# Substitutions in a minibinder against a DUF4279 protein

The target was a DUF4279 domain-containing protein from Actinomycetes.

Target sequence: MAVCFELVVNFGDDAEAAQAAARIDPKPWVLRAGAHRVPLHRPLLAKVGSYIELSILPVAVSWHCGLDGSLPRFELTAADLTELGHQLYELLAQFHGYVAAKVGWDPESLLDPAELRCEWSDELNEGSIHGLVLSEKLHAELDLSADYEVFRPG

Starting binder sequence: NEFNDEDNLIKAKLQMEKYDVTLEEYLEVAIKFLKEEIGEKKLKEFLEKVKNLSPKDRAKEIIKKKNSVMSSGKRRRFIQMIKEVKQ

Modelled complex:
């Protein structure tokens, strides 16, 4: 059973913004995590129902991920993963026009605005969805408390 | 507005790995989900259109169709259906 570590970005219906983000070539991007140099898989871009989704996966960080083939996993500490995550959020800062994004383990289930509003409203109001980045528009539409405003990493 | 069909397949394979289901199990759930979203008549029409494709190409088309008709808020429903296969 796989558990994937990734940056996932919801671009809504903005195909131009999504394709611009996907054209950023991550092949020269080698992320630092402690003593490790971690490359990225090519971006995956697909329309999933009502929104366009971009997925960016570091190589050999996920558990049992078929994209990694037979590559041995990087042995990362919690601090290494945090460092890796920060660099993925720095990459996200180069993208424009997205509605929601998150770095983490299997983050894609937390990016649908309808599910955030209905299924995850308690977690949103508690601020317990760590690392969730929302557009200003979606943040306003969800009527989130001031306690939730600190989800934007810089 | 064109997206890479291989990316749809790759994302589906990641889901199969996340929930420990075979391709056959995943496609069965995708077909049931399609029936819920577009109804039996439109499902039969779609399946007729893809019946003569190779097994791999038919799988790609089913996955693509499932993703294209999935309405807002239904990703969780689809995942629940996958989990019920493993129970």
């Amino acid at each position: 059973m796989a558990v994937c570590f990734e940056l996932v970005v919801n671009f809504g219906d903005d195909a131009e913004a999504a394709q611009a983000a996907a054209r950023i070539d991550p092949k020269p991007w080698v992320l630092r995590a402690g003593a490790h140099r971690v490359p990225l898989h090519r971006p995956l871009l697909a329309k999933v129902g009502s929104y366009i989704e971009l997925s960016i996966l570091p190589v050999a960080v996920s558990w049992h991920c078929g994209l990694d083939g037979s590559l041995p996993r990087f042995e990362l500490t919690a601090a290494d993963l945090t460092e890796l995550g920060h660099q993925l959020y720095e990459l996200l800062a180069q993208f424009h026009g997205y509605v929601a994004a998150k770095v983490g383990w299997d983050p894609e289930s937390l990016l649908d605005p309808a599910e955030l509003r209905c299924e995850w409203s308690d977690e949103l109001n508690e601020g317990s969805i760590h690392g969730l980045v929302l557009s200003e528009k979606l943040h306003a539409e969800l009527d989130l408390s001031a306690d939730y405003e600190v989800f934007r990493p810089g | 507005n064109e997206f890479n069909d291989e990316d749809n397949l790759i994302k589906a394979k990641l889901q199969m790995e996340k929930y420990d289901v075979t391709l056959e199990e995943y496609l069965e759930v995708a077909i049931k989900f399609l029936k819920e979203e577009i109804g039996e008549k439109k499902l039969k029409e779609f399946l007729e259109k893809v019946k003569n494709l190779s097994p791999k190409d038919r799988a790609k088309e089913i996955i693509k169709k499932k993703n294209s008709v999935m309405s807002s808020g239904k990703r969780r429903r689809f995942i629940q259906m996958i989990k019920e296969v493993k129970q």

All structures, and all gains, losses and neutral effects, were computed rather than measured.

## 1. Positions 68, 73 and 74

The first candidate introduced S68→T, G73→P and K74→E into the starting binder, the initial template. S68 had grazed target G49. In helix 5, the G73 backbone had hydrogen-bonded to target D112, and K74 had brushed target D112 and E115.

Its affinity was estimated to be lower than the template's. None of the new residues held a steady contact. Binder S72 gained a bond to target D112, but R75 and R76 lost their backbone bonds to target E115, suggesting that replacing the flexible glycine disturbed this helix.

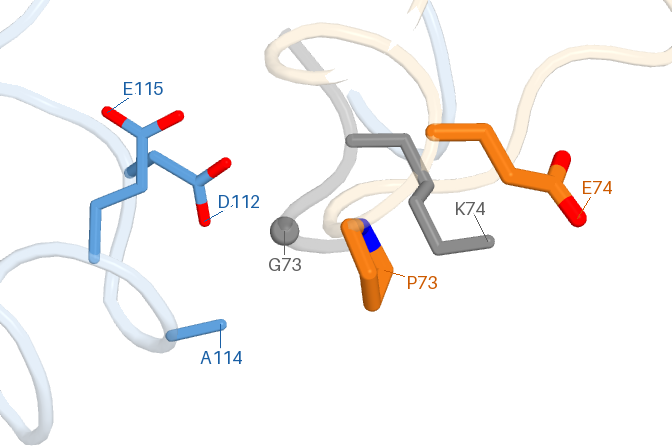
G73→P and K74→E near target D112, A114 and E115, with old side chains gray, new ones orange and target residues blue. Dashes in these pictures mark polar contacts in a single prediction; the discussion ignores those that don't recur across predictions.

## 2. Positions 18, 67 and 68

K18→I was combined with N67→H and S68→Y. K18, in helix 1, had packed against target A2, C4 and D106 and formed salt bridges with E6, D106 and E108. N67 had bonded backbone to backbone with target G49, which S68 grazed.

The substitutions appeared detrimental to predicted binding. H67 kept the backbone bond, Y68 made no lasting contact, and binder K11 lost packing against target L44 and A46. I18 preserved the packing but not the salt bridges, so the missing charge probably contributed.

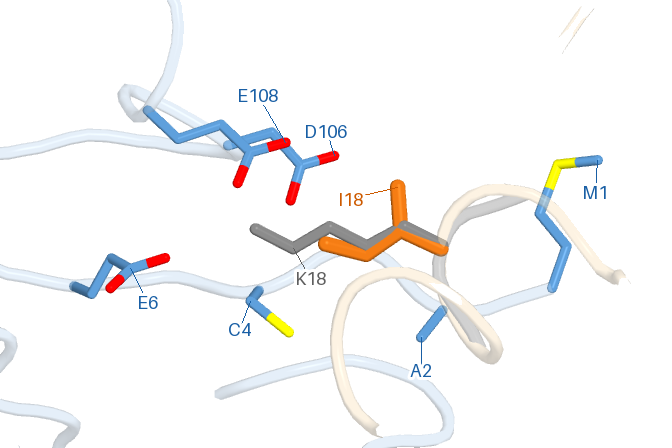
K18→I beside target A2, C4, E6, D106 and E108.

## 3. Positions 18, 70 and 75

This candidate carried K18→P, M70→K and R75→I. K18 had engaged the target's acidic cluster, and loop residue M70 had skimmed target V48, G49 and S50. R75, in helix 5, had paired with target E53, packed against E108 and bonded through its backbone to E115.

With these changes, the binder was predicted to attach far less firmly. No reliable pose emerged. Two charges facing acidic residues were gone, and proline may also have distorted helix 1.

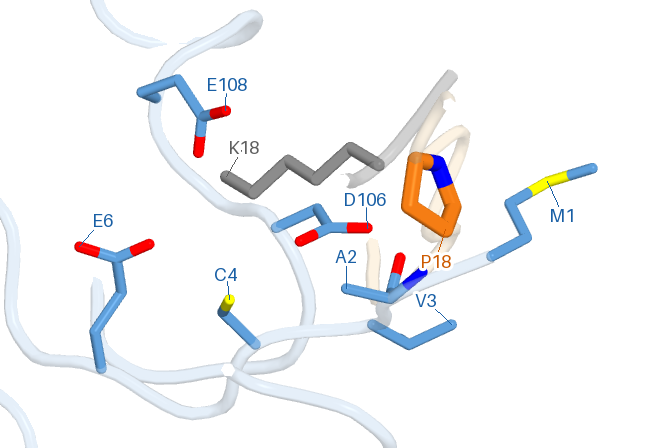
K18→P, overlaid on the earlier pose, near target E6, D106 and E108.

## 4. Positions 2, 14 and 75

E2→Q altered a loop residue without steady contacts, L14→F a helix 1 residue resting against target L67, and R75→K the partner of target E53.

Affinity was estimated to be far below the template's, and the binder could not be placed with confidence. Lysine retains the charge, so arginine's reach and broader hydrogen bonding may have mattered, although the bulkier F14 could also have contributed.

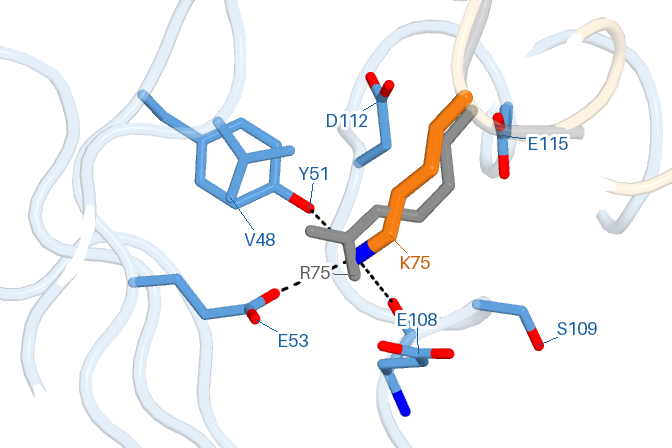
R75→K near target Y51, E53, E108 and E115.

## 5. Positions 3, 7 and 10

F3→A, D7→K and I10→V changed the N-terminal loop and helix 1. F3 had packed against target L45, K47 and I52, and I10 against target L44 and L67. D7 had paired with target R42, lain against L44 and hydrogen-bonded to the L45 backbone.

The set appeared strongly detrimental to predicted binding, leaving the pose uncertain. Smaller side chains presumably covered less hydrophobic surface, while K7 would repel target R42.

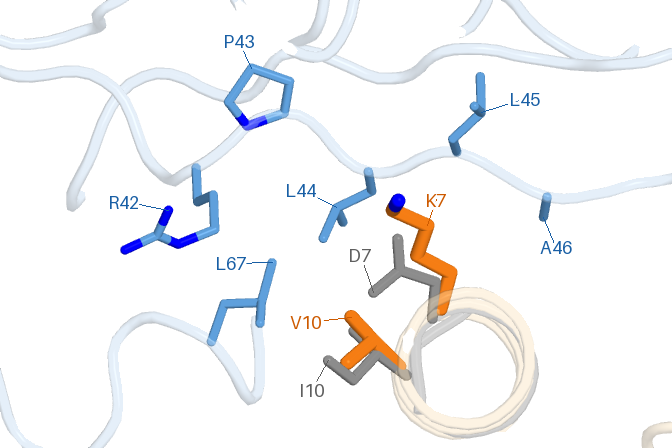
D7→K and I10→V beside target R42, L44, L45 and L67.

## 6. Positions 2, 18 and 75

E2→N, at a position free of steady contacts, accompanied K18→E and R75→V, which replaced basic residues paired with target carboxylates.

The binder was expected to attach much less firmly, and no dependable complex was obtained. E18 would face like charges at target E6, D106 and E108, and valine could not form a salt bridge.

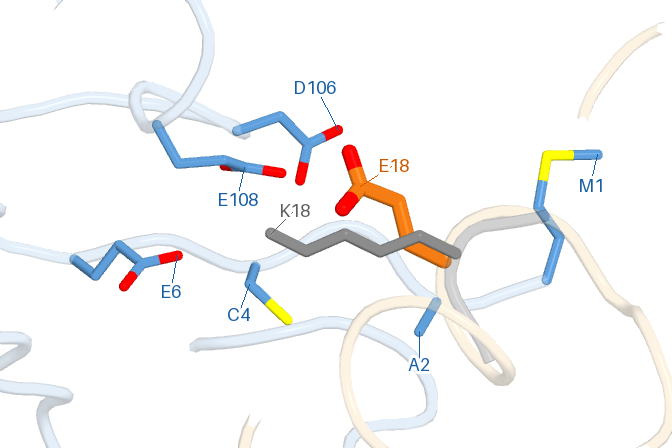
K18→E near target E6, D106 and E108.

## 7. Positions 14, 17 and 76

The substitutions were L14→F, E17→R and R76→F. L14 had touched target L67, and E17, in helix 1, had bonded to the backbones of target A2 and G66. R76, in helix 5, had lain against target E119 and bonded through its backbone to E115.

Estimated affinity fell below the template's, and the pose shifted. F14 reached target L44, S55, L57 and L67, R17 met G66 and L67, and F76 packed against S109 and W120. Binder D7, however, lost its hold on target R42, L44 and L45. The added bulk may have displaced helix 1.

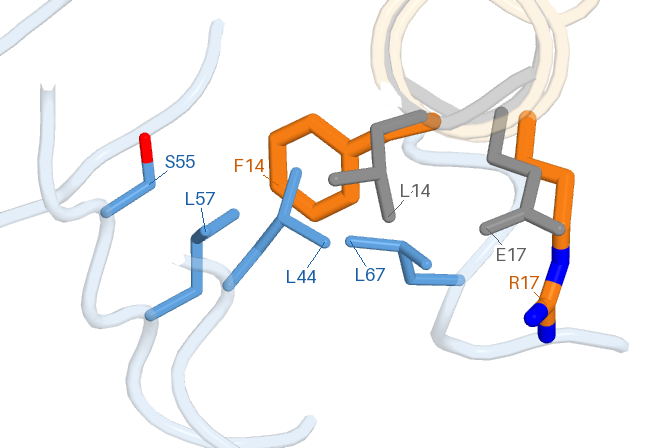
L14→F and E17→R with target L44, S55, L57 and L67, the old binder overlaid on the new pose.

## 8. Positions 10, 74 and 76

I10→W was tested with K74→R and R76→F. I10 had rested on target L44 and L67, K74 had brushed D112 and E115, and R76 had contacted E115 and E119.

These appeared unfavorable for predicted binding. W10 additionally reached target G66, R74 grazed E115, and F76 packed against E115 and E119. Binder K18 lost target A2, C4 and E6, perhaps because tryptophan nudged their shared helix.

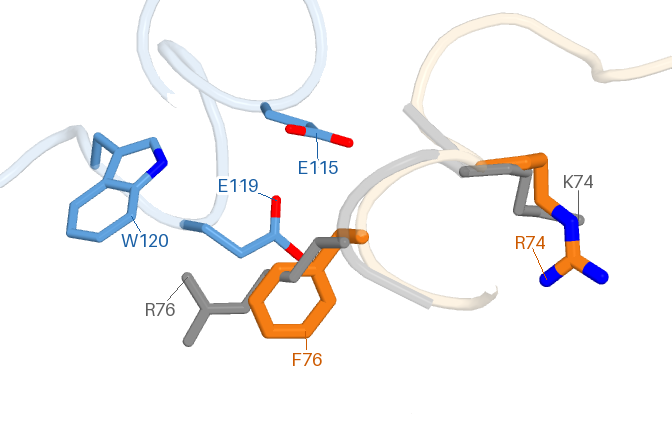
R76→F and K74→R beside target E115, E119 and W120.

## 9. Positions 8, 14 and 76

N8→V replaced a helix 1 residue skimming target A46 and K47. L14→Q and R76→K changed residues packed against target L67 and E119, respectively.

The binder was predicted to attach about as firmly as the template, which was retained. V8 and Q14 made only glancing contacts, while K76 kept arginine's interactions and added a salt bridge to target E119. Either these positions were tolerant or small effects cancelled.

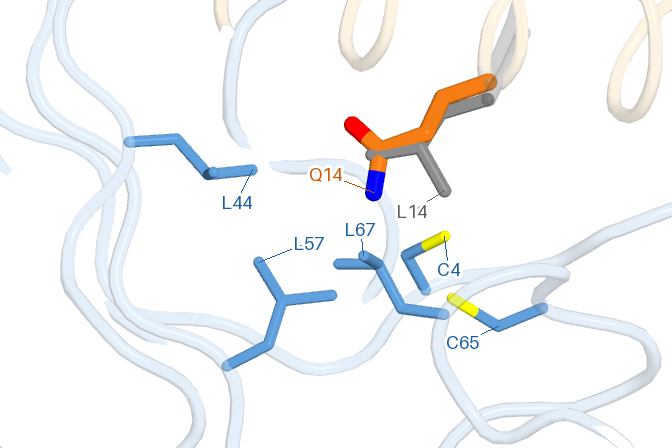
L14→Q among target C4, L44, L57, C65 and L67.

## 10. Positions 10, 17 and 70

This candidate combined I10→V, E17→K and M70→I. I10 had packed against target L44 and L67, E17 had bonded to A2 and G66, and M70 had skimmed the V48–S50 loop.

Its affinity was estimated to be much lower than the template's, with no trustworthy pose. Reduced packing at position 10 and loss of the glutamate at 17 were plausible but inseparable causes.

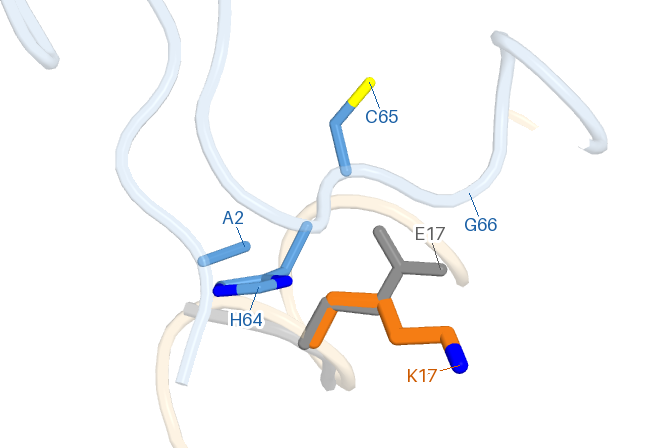
E17→K near target A2, H64, C65 and G66.

## 11. Positions 7, 19 and 75

D7→F and R75→T replaced the partners of target R42 and E53, while Y19→E changed a helix 1 residue that grazed target M1.

The combination appeared severely detrimental to predicted binding, and the binder's placement was unresolved. Neither phenylalanine nor threonine could sustain the original salt bridges, which probably contributed.

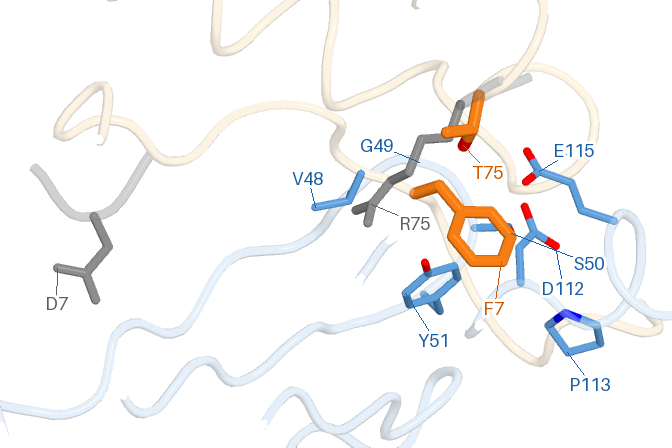
R75→T and D7→F, overlaid on the earlier pose, with target Y51, D112 and E115.

## 12. Positions 3, 18 and 73

F3→V, K18→I and G73→Q came together. F3 had packed against target L45, K47 and I52, K18 had engaged the acidic cluster, and G73 had bonded to D112.

So modified, the binder was expected to attach less firmly. V3 exchanged target I52 for A46, and I18 retained only target A2 and C4. Q73 made no stable contact, and the binder's backbone bonds to target E115 vanished. These losses echoed candidates 1 and 2, again implicating the glycine and the lysine.

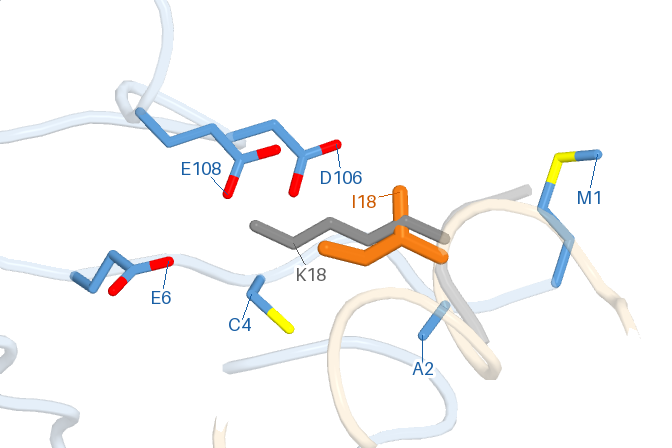
K18→I with target A2, C4, E6, D106 and E108.

## 13. Positions 7, 17 and 75

D7→E lengthened the partner of target R42, E17→R reversed a charge beside target A2 and G66, and R75→V replaced the partner of target E53.

Estimated affinity dropped far below the template's, and no convincing pose was found. Since R17 had permitted a pose in candidate 7, suspicion fell more on the other substitutions, particularly the loss of R75.

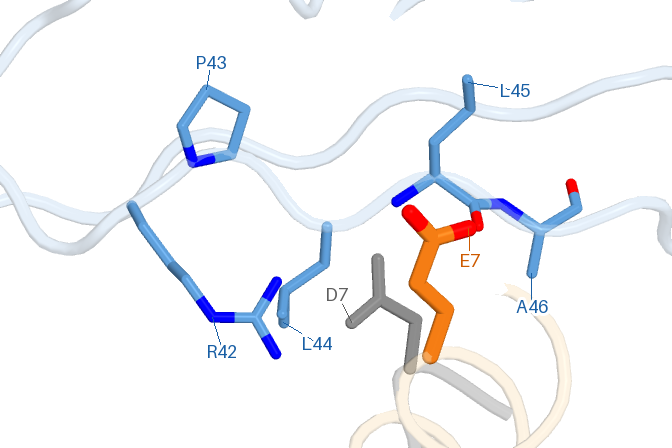
D7→E, overlaid on the earlier pose, near target R42, L44 and L45.

## 14. Positions 17, 67 and 74

The substitutions were E17→Y, N67→L and K74→Y. E17 and N67 had bonded to the target backbone, and K74 had brushed target D112 and E115.

They appeared highly unfavorable for predicted binding, and the docking remained uncertain. Tyrosine may have crowded the close approach to target A2 and G66, though nothing isolated that effect.

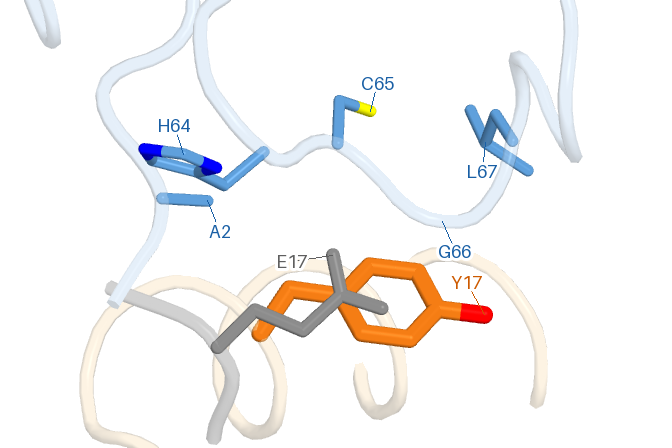
E17→Y beside target A2, H64, G66 and L67.

## 15. Positions 1, 46 and 56

N1→S, F46→L and K56→H altered the N-terminus, helix 3 and helix 4. None of the original residues had steadily touched the target.

Carrying these, the binder was predicted to attach more firmly, and it became the template. The new residues likewise made no steady contact, although binder K11 gained packing against target L45. The contacts offered little explanation; an effect on the binder's fold was possible.

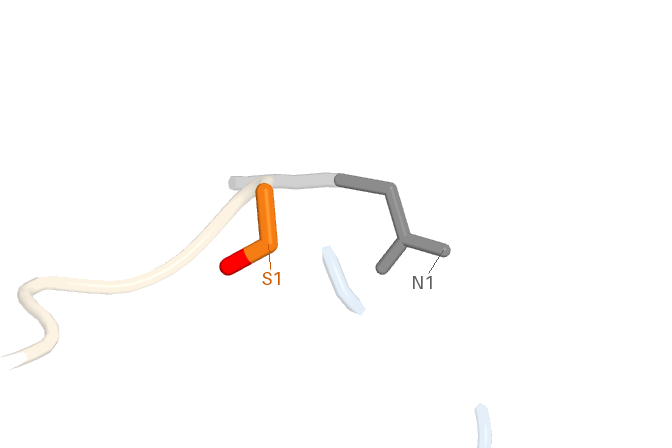
N1→S, the old binder overlaid on the new pose, with no target residue close enough to draw.

## 16. Positions 7, 17 and 72

D7→E, E17→W and S72→H were introduced into the new template. D7 had paired with target R42, and E17 had bonded to A2 and G66. S72, in helix 5, had grazed target S50, D112 and A114.

Affinity was estimated to be far lower than the template's, without a credible pose. All three side chains grew, and they may have crowded closely fitted sites.

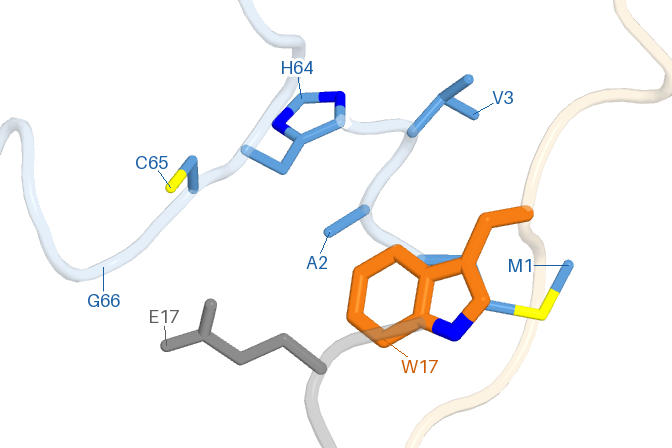
E17→W, overlaid on the earlier pose, near target A2, H64 and G66.

## 17. Positions 8, 16 and 80

N8→A shortened a residue skimming target A46 and K47. M16→A, in helix 1, and Q80→E, in helix 5, changed residues without lasting target contacts.

The set appeared beneficial to predicted binding and was carried forward. A8 only grazed target A46, and A16 and E80 stayed clear. Binder F3 gained packing against target A15, while G73 lost its bond to target D112. Alanine's helical preference may have steadied helix 1, but the contacts alone did not explain the gain.

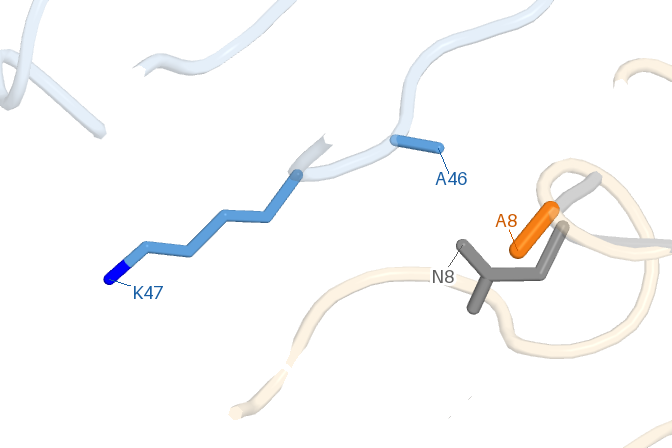
N8→A beside target A46 and K47.

## 18. Positions 11, 14 and 76

This candidate carried K11→T, L14→N and R76→I. K11, in helix 1, had packed against target L44, L45 and A46, paired with E53 and hydrogen-bonded to S55. L14 had rested on target L67, and R76 had formed a salt bridge with target E119.

The binder was predicted to attach much less firmly than the template. T11 kept only target L45 and A46, N14 met R42, L44 and L45, and I76 lay against S109. Binder D7 and E17 lost their bonds to target L45 and A2. Losing both salt bridges and the leucine packing probably outweighed the new contacts.

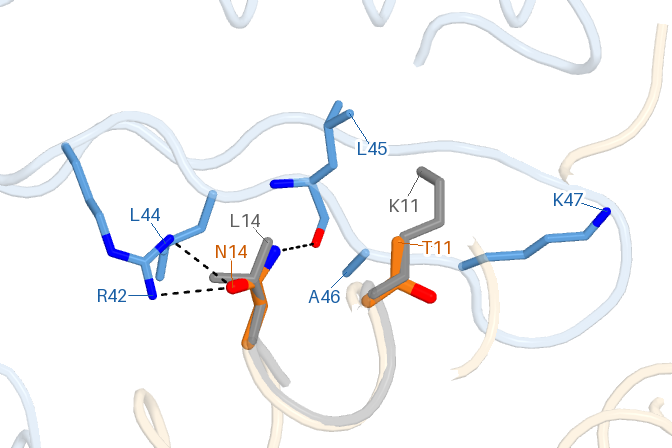
K11→T and L14→N with target R42, L44, L45 and A46, the old binder overlaid on the new pose.

## The final design and the target's preferences

Candidate 17 was best overall, combining N1→S, F46→L and K56→H with N8→A, M16→A and Q80→E. Its modelled interface was confident, and its predicted binding far exceeded that of the starting binder.

Final sequence: SEFNDEDALIKAKLQAEKYDVTLEEYLEVAIKFLKEEIGEKKLKELLEKVKNLSPHDRAKEIIKKKNSVMSSGKRRRFIEMIKEVKQ

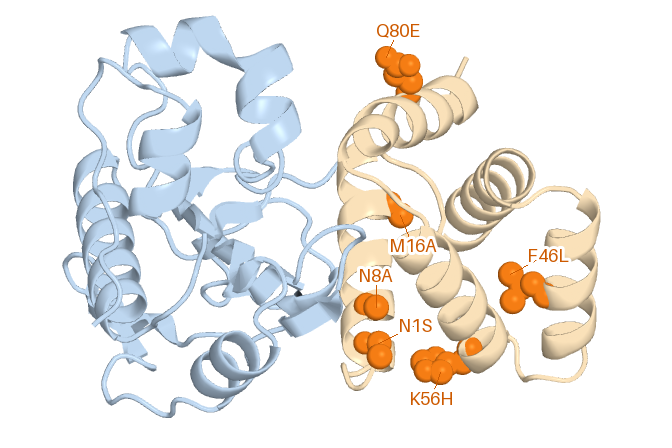
The final complex, with the target pale blue, the binder pale orange and substituted side chains as orange spheres.

Although no substitution was tested alone, the predictions favored preserving the contact face of helix 1. There, D7 offered a short acid to target R42, K11 a long base to target E53 and S55, and K18 a positive charge to target E6, D106 and E108. Binder E17 fitted against the backbones of target A2 and G66. Binder F3 supplied an aromatic ring for target A15, L45 and I52, while I10 and L14 provided medium-sized hydrophobic groups for the patch around target L67, though glutamine appeared tolerable at 14.

Elsewhere, the predictions favored binder N67 against target G49, a small hydrogen-bonding S72 beside target D112, glycine at 73, and arginine or lysine at 76 for target E119. Binder R75 finally bonded to target Y51 and packed against E108, and every candidate replacing it fared far worse.

The predictions argued against removing or reversing these charges, shrinking F3 or I10, and placing bulky aromatics at 10, 14 or 17. The computed gains came from substitutions at the edge of the interface or away from it.